The target was a ferritin/DPS domain-containing protein from unclassified Bacterioplanoides.

Target sequence: MFIATQSTTSEKRSQKLISLLKTVADNERQTHKLYTDFLQSSHSISDDITDLCHTALHEDKSHFDEILACLKRLEATSHSQQAQKLFFTPEYPLTTENLLQHLRDIEAFSVKAYNEICNISMEYDYQVFDLSYRNMNENLAHLDFVSNLLNNLHAGERL

Starting minibinder: DRLSRREILEIFDEFMQILDDLRERYNASKDYRERYEIYKERNALVHAFFEANFGYFRDGSPNRPVVIRILKRLFRSAEDFNRQ

Computed backbone of the complex, before any changes:
Amino acid sequence: MFIATQSTTSEKRSQKLISLLKTVADNERQTHKLYTDFLQSSHSISDDITDLCHTALHEDKSHFDEILACLKRLEATSHSQQAQKLFFTPEYPLTTENLLQHLRDIEAFSVKAYNEICNISMEYDYQVFDLSYRNMNENLAHLDFVSNLLNNLHAGERL
Amino acid sequence: DRLSRREILEIFDEFMQILDDLRERYNASKDYRERYEIYKERNALVHAFFEANFGYFRDGSPNRPVVIRILKRLFRSAEDFNRQ
């Protein structure tokens, strides 16, 4: 018995890219909401933290919109894939610590997913690579920011 | 777009020095706002570099293997930068 593999490699690459892009799009939607929820909390936070949170949530919205435009192009030529859903946004208020923990976890996962998208797309789709590279680096900045907030909170410092 | 492979690599090596200088500024900073702005500056420079020098992805270009090598170096540099 002989199995031909040539067309399945290209199809598998495209399907994996679409699946990963859908995953990061959902992650960006979730972090956008979580930063918004953090800003709407009633505890006092510094102007610097407020400004960075606004920057991060606006970047996550932009990431989401860019990914959707990218998916529209890619799905015109490929089968649809379902996003891997590893996180969900809670429907009731979280503590400050739990909000930051969710943000950290989702940002870290998005960085790894964008890293894989970069690796897959590098030789085959420069537009996907450029988008994913930029978004990965912005989410690394978000992860650094949120991780430092969590460290400060665990050390008993005010935000 | 008549640059030789060597000329493309020389331009990229100069660009990598700029990114190394940014990494040193990032490593020296303890200020979250400053570190955040350094990430944004690096992203803007990388995006501008690709728009100015390579005109985006080219199938069939004789320079495509060099561009892919540059992208691999840039990707690994970002991983090293962010693992600090």

Nothing was measured: all structures and effects on binding were computed.

## Step 1: Positions 64 and 79

R64->A/E79->R was predicted to leave the binder less able to bind the target. Binder R64 had hydrogen-bonded to the backbone of target E123, which an alanine side chain cannot do. E79 had hydrogen-bonded to target N115, which arginine only grazed. Either loss may have mattered, and the starting design remained the parent sequence.

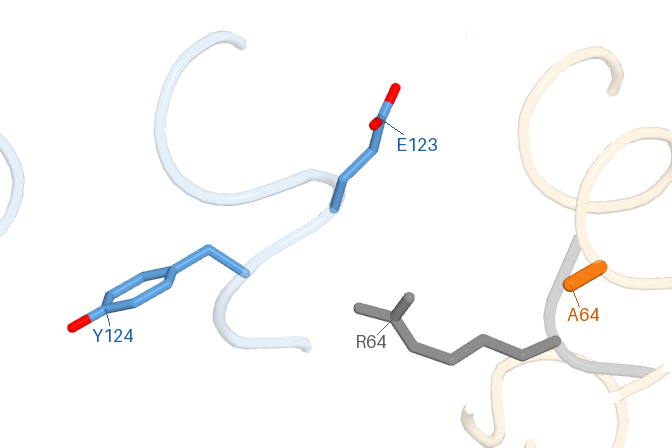
R64->A near target E123 and Y124, with the old side chain gray, the new one orange and target residues blue. Throughout, dashed lines are the polar contacts of just the one model drawn; the text goes by what most predictions agree on, which may be fewer bonds.

## Step 2: Positions 40 and 75

Built from the parent sequence, K40->R/F75->R was modelled as neither stronger nor weaker, and was not kept. R40 preserved the salt bridge to target E59. F75 had covered a largely nonpolar patch including target C118, M122, F129 and M136; arginine instead hydrogen-bonded to target N115 and touched N119, perhaps compensating.

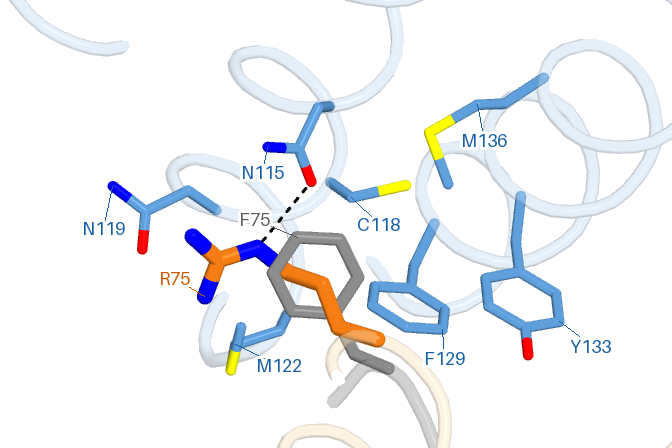
F75->R among target N115, C118, N119 and M122.

## Step 3: Positions 40 and 42

K40->E/R42->H was expected to bind about as tightly as the parent sequence, which stayed in place. The salt bridge to target E59 gave way to neighbouring negative charges, suggesting that this pairing was dispensable. Binder residue 42 only brushed target Y133 and N137 in either form.

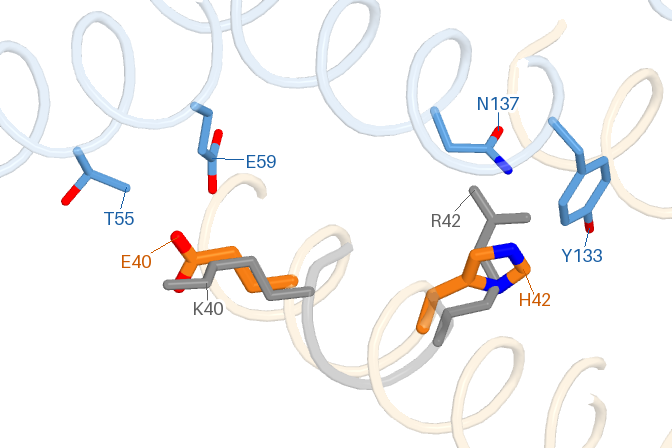
K40->E/R42->H beside target T55, E59, Y133 and N137.

## Step 4: Positions 33 and 35

The binder with R33->Y/R35->F was a weaker predicted hit and was dropped. R33 had formed salt bridges with target D48 and D51, and R35 with target D144. Neutral rings presumably suited these acids less well, but the variant could not be placed reliably enough to tell.

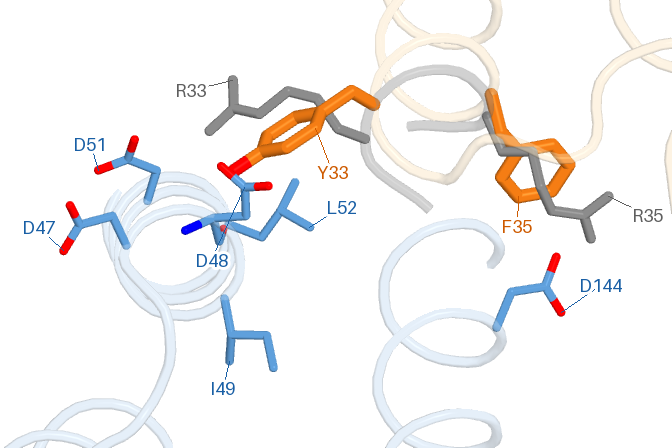
R33->Y/R35->F near target D48, D51 and D144.

## Step 5: Positions 64 and 68

In computed binding, R64->E/I68->R was essentially unchanged, and it was not adopted. Binder position 64 lost its hydrogen bond to target E123. However, R68 lay against that glutamate as isoleucine had and added a salt bridge, possibly offsetting the loss.

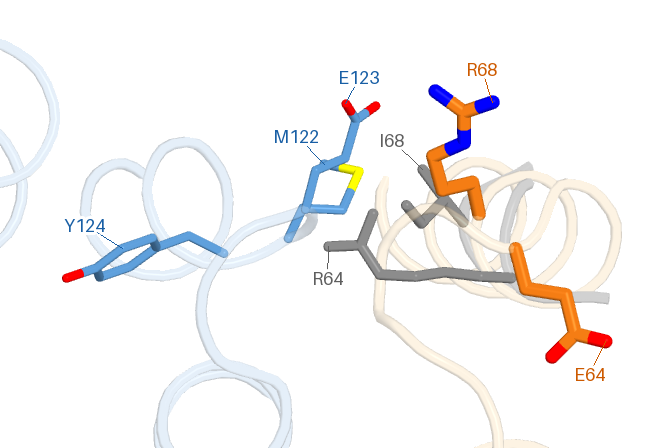
R64->E/I68->R beside target M122, E123 and Y124.

## Step 6: Positions 47 and 74

H47->W/L74->V compromised predicted affinity and was discarded. W47 still met target R134, but binder N43 lost its packing and hydrogen bond there, perhaps crowded by the larger ring. V74 stayed against target Y133 without the hydrogen bond that the L74 backbone had made.

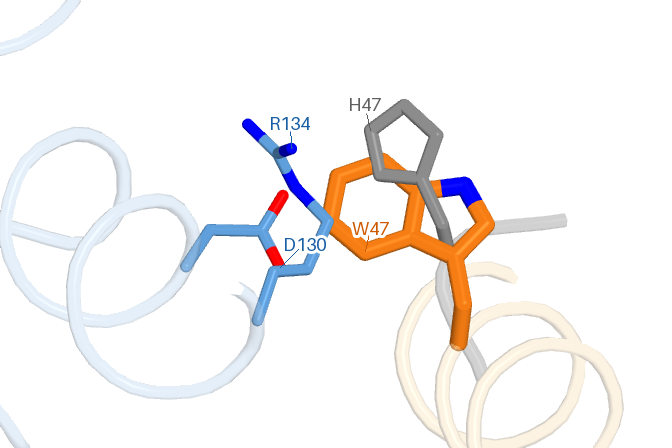
H47->W beside target D130 and R134.

## Step 7: Positions 36 and 74

Y36->I/L74->G was predicted to leave the binder far less able to bind, and was rejected. Y36 had touched target L52, T55 and A141 and hydrogen-bonded to target E59 and H142, while L74 had rested on target Y133. No dependable arrangement emerged for the variant. Plausibly, isoleucine lacked tyrosine's reach and hydroxyl, and glycine removed packing and loosened the helix.

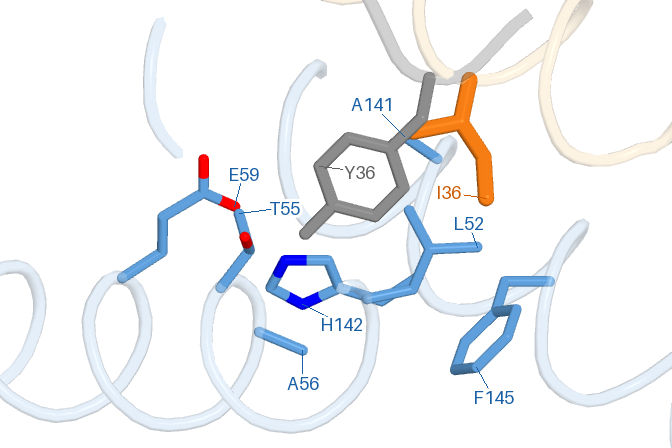
Y36->I among target L52, T55, E59, A141 and H142.

## Step 8: Positions 57 and 64

Derived from the parent sequence, F57->Y/R64->K was computed to be neither the stronger nor the weaker binder, and was set aside. Either ring at position 57 lay against target Y126. K64 scarcely reached target E123, so arginine's hydrogen bond seemed dispensable here, perhaps because a positive charge remained nearby.

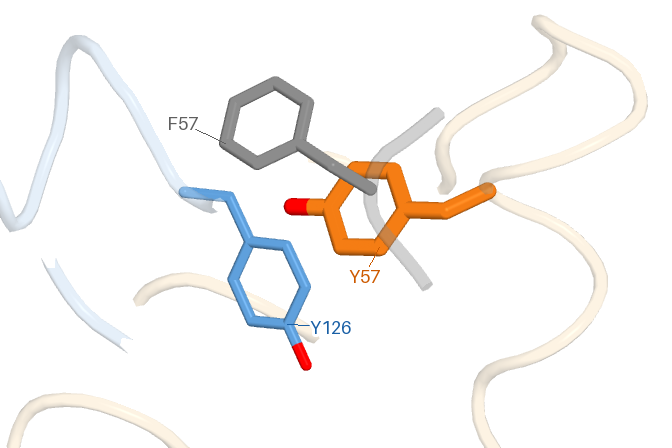
F57->Y beside target Y126, with the old binder superimposed on the new pose.

## Step 9: Positions 32 and 68

Y32->F/I68->V was expected to bind about as tightly as the parent sequence and was not retained. F32 kept contact with target L52 and added N148, while the smaller V68 still reached target E123. Salt bridges to target D51 and E59 disappeared without evident net cost.

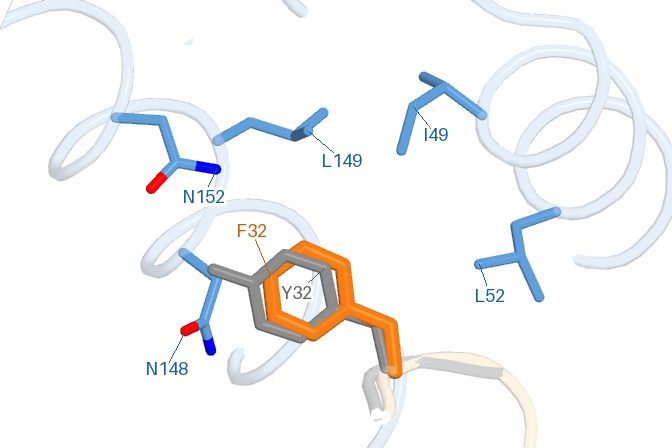
Y32->F near target L52, N148 and L149.

## Step 10: Positions 32 and 36

With Y32->F/Y36->N, the binder was a weaker predicted hit, and the parent sequence stood. F32 behaved as in step 9, but the short N36 touched only target L52, losing the hydrogen bonds to target E59 and H142. Since F32 had been tolerated, position 36 was the likelier cause.

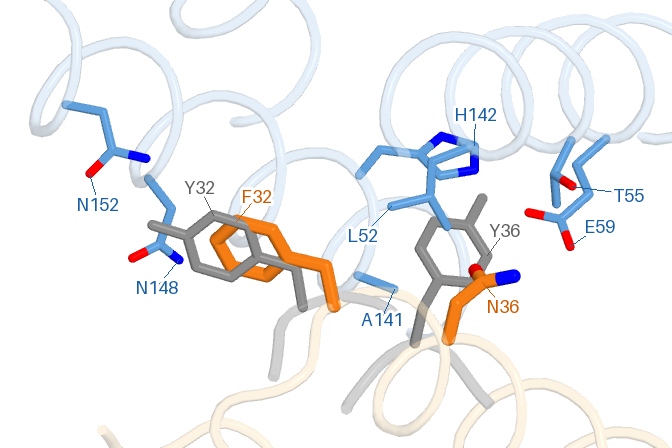
Y32->F/Y36->N among target L52, E59, H142 and N148.

## Step 11: Positions 43 and 82

Modelled binding was about unchanged by N43->Q/N82->Q, which was not carried forward. The longer Q43 moved its hydrogen bond from the backbone of target R134 to target E138, apparently an even trade. Q82 rested on target L140, as asparagine had.

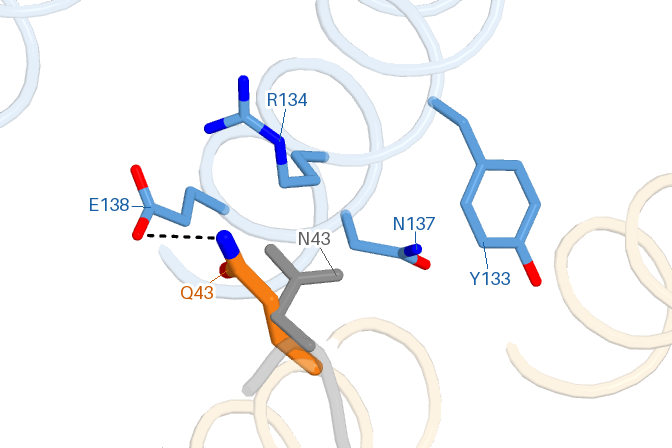
N43->Q beside target R134, N137 and E138.

## Step 12: Positions 63 and 75

N63->F/F75->L boosted predicted affinity, and the variant became the parent sequence. L75 kept target C118 and M122 and gained N119, while giving up target N115, F129 and M136. Binder residue 63 made no lasting contact in either form, and binder Y32 gained target L149. These contacts did not clearly explain the improvement.

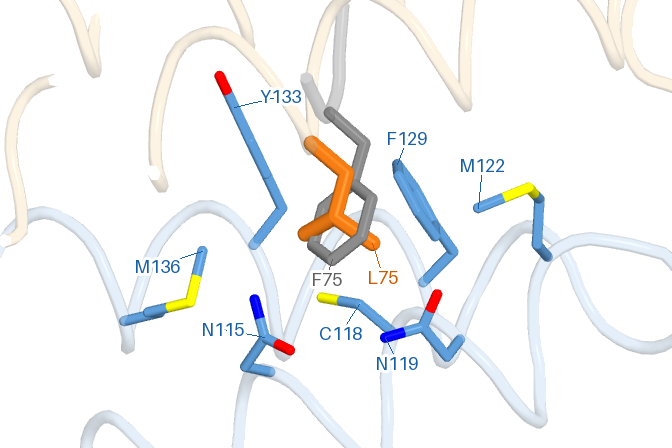
F75->L among target C118, N119, M122 and F129.

## Step 13: Positions 32 and 71

Y32->F/L71->M was predicted to leave the binder better able to bind, and both replacements were kept. F32 retained target L52, F145 and N148 but lost L149. M71, like leucine, touched target M122 and F129. Binder N43 exchanged a hydrogen bond to target E138 for one to N137, and the binder's F50 backbone gained one to target Y126. Flexible methionine may have eased the fit, although it was never tested alone.

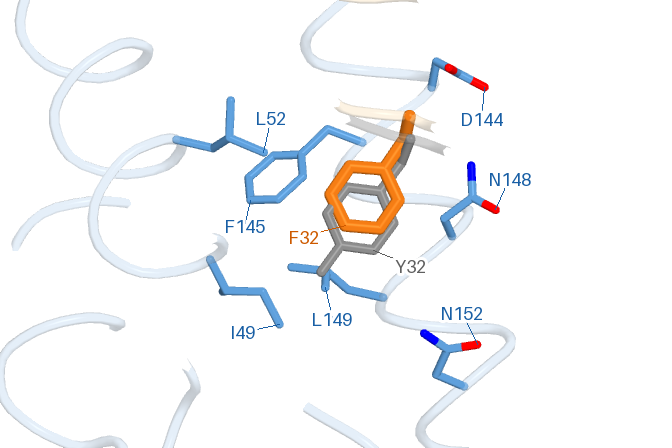
Y32->F among target L52, F145, N148 and L149.

## Step 14: Positions 58 and 78

Built on this new parent sequence, R58->Q/A78->S was modelled as neither stronger nor weaker, and was left behind. Serine replaced alanine's packing against target Y133 with a hydrogen bond, whose benefit may have been spent in shedding water. Binder loop residue 58 had no persistent contact either way.

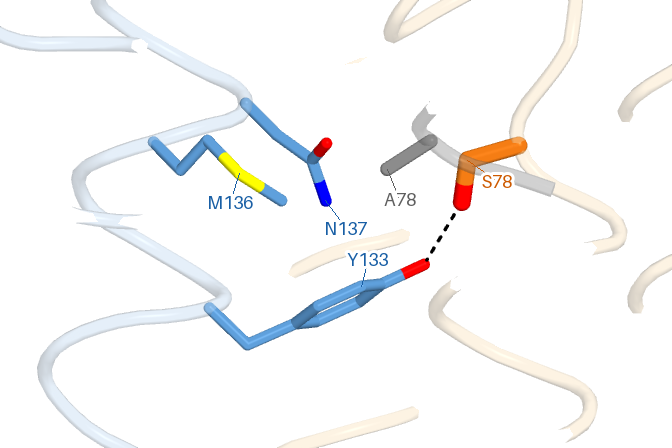
A78->S near target Y133, M136 and N137.

## Step 15: Positions 39 and 58

Y39->M/R58->Q was expected to bind far more tightly, and it became the parent sequence. Y39 had lain against target N137, L140 and A141, whereas methionine lay along target N137 and E138. Binder K40 gained a salt bridge to target E138, although hydrogen bonds to target Y133 were lost. Q58 still made no stable contact and had brought no evident gain in step 14, so the slimmer M39 was the likelier contributor.

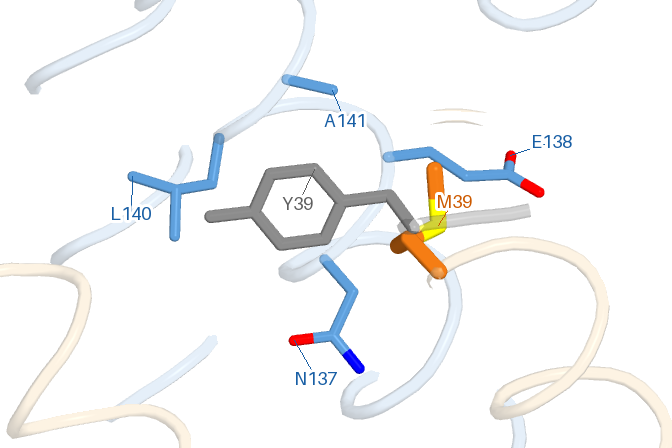
Y39->M among target N137, E138, L140 and A141.

## Step 16: Positions 33 and 82

The binder with R33->K/N82->S was a comparable predicted hit and was not taken up. K33 held the salt bridge to target D48 but lost target D51 and L52. S82 settled against target L140, which asparagine had only skimmed in this parent sequence. Preserving the positive charge may have sufficed.

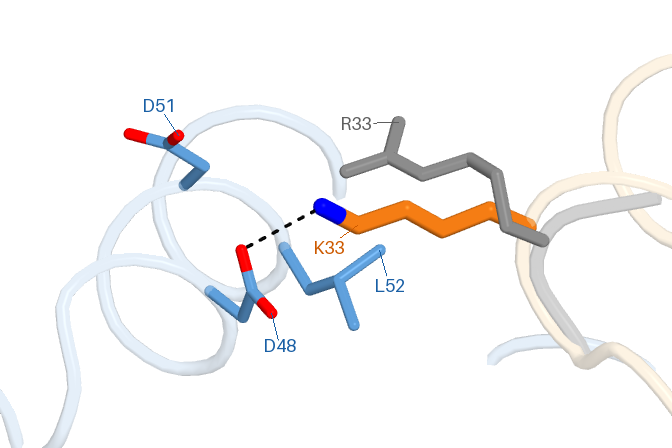
R33->K beside target D48, D51 and L52.

## Step 17: Positions 57 and 64

In predicted binding, F57->Y/R64->N was severely impaired, and it was discarded. Y57 kept target Y126 but lost phenylalanine's contact with target E123, and N64 lacked arginine's hydrogen bond to that residue. Unlike steps 5 and 8, this pair supplied no substitute positive charge, a possible explanation, although the parent sequence also differed.

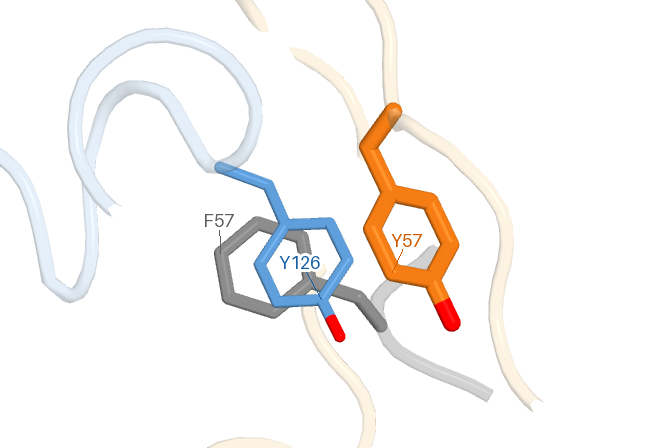
F57->Y beside target Y126, with the old binder overlaid on the new pose.

## What the predictions favored

The best design came from step 15 and was predicted to bind far better than the start. It carried Y32->F/Y39->M/R58->Q/N63->F/L71->M/F75->L.

Final sequence: DRLSRREILEIFDEFMQILDDLRERYNASKDFRERYEIMKERNALVHAFFEANFGYFQDGSPFRPVVIRIMKRLLRSAEDFNRQ

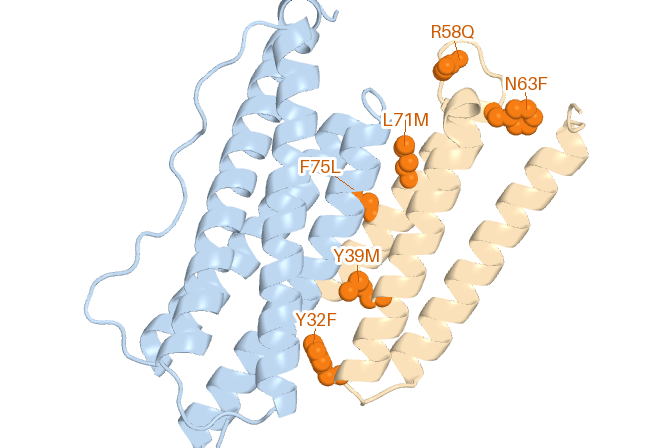
The final complex, with the target pale blue, the binder pale orange and side chains differing from the start as orange spheres.

On the binder's second helix, the predictions favored tyrosine at 36, reaching target T55, E59 and A141, an aromatic ring at 32 against target L52 and F145, and methionine at 39 along target N137 and E138. They also favored a positive residue at 33 facing target D48, and accepted either amide at 43 near target R134. An aromatic ring at 57 covered target Y126.

On the third helix, they favored nonpolar methionine at 71 and leucine at 75 over target C118, M122 and F129, leucine at 74 against target Y133, and a positive side chain near target E123.

The changes to avoid were shortening Y36 or L74, putting tryptophan at 47, exchanging R33 and R35 for aromatics, and removing the charge at 64 without a nearby substitute. Because replacements came in pairs, each single-position preference remained an inference.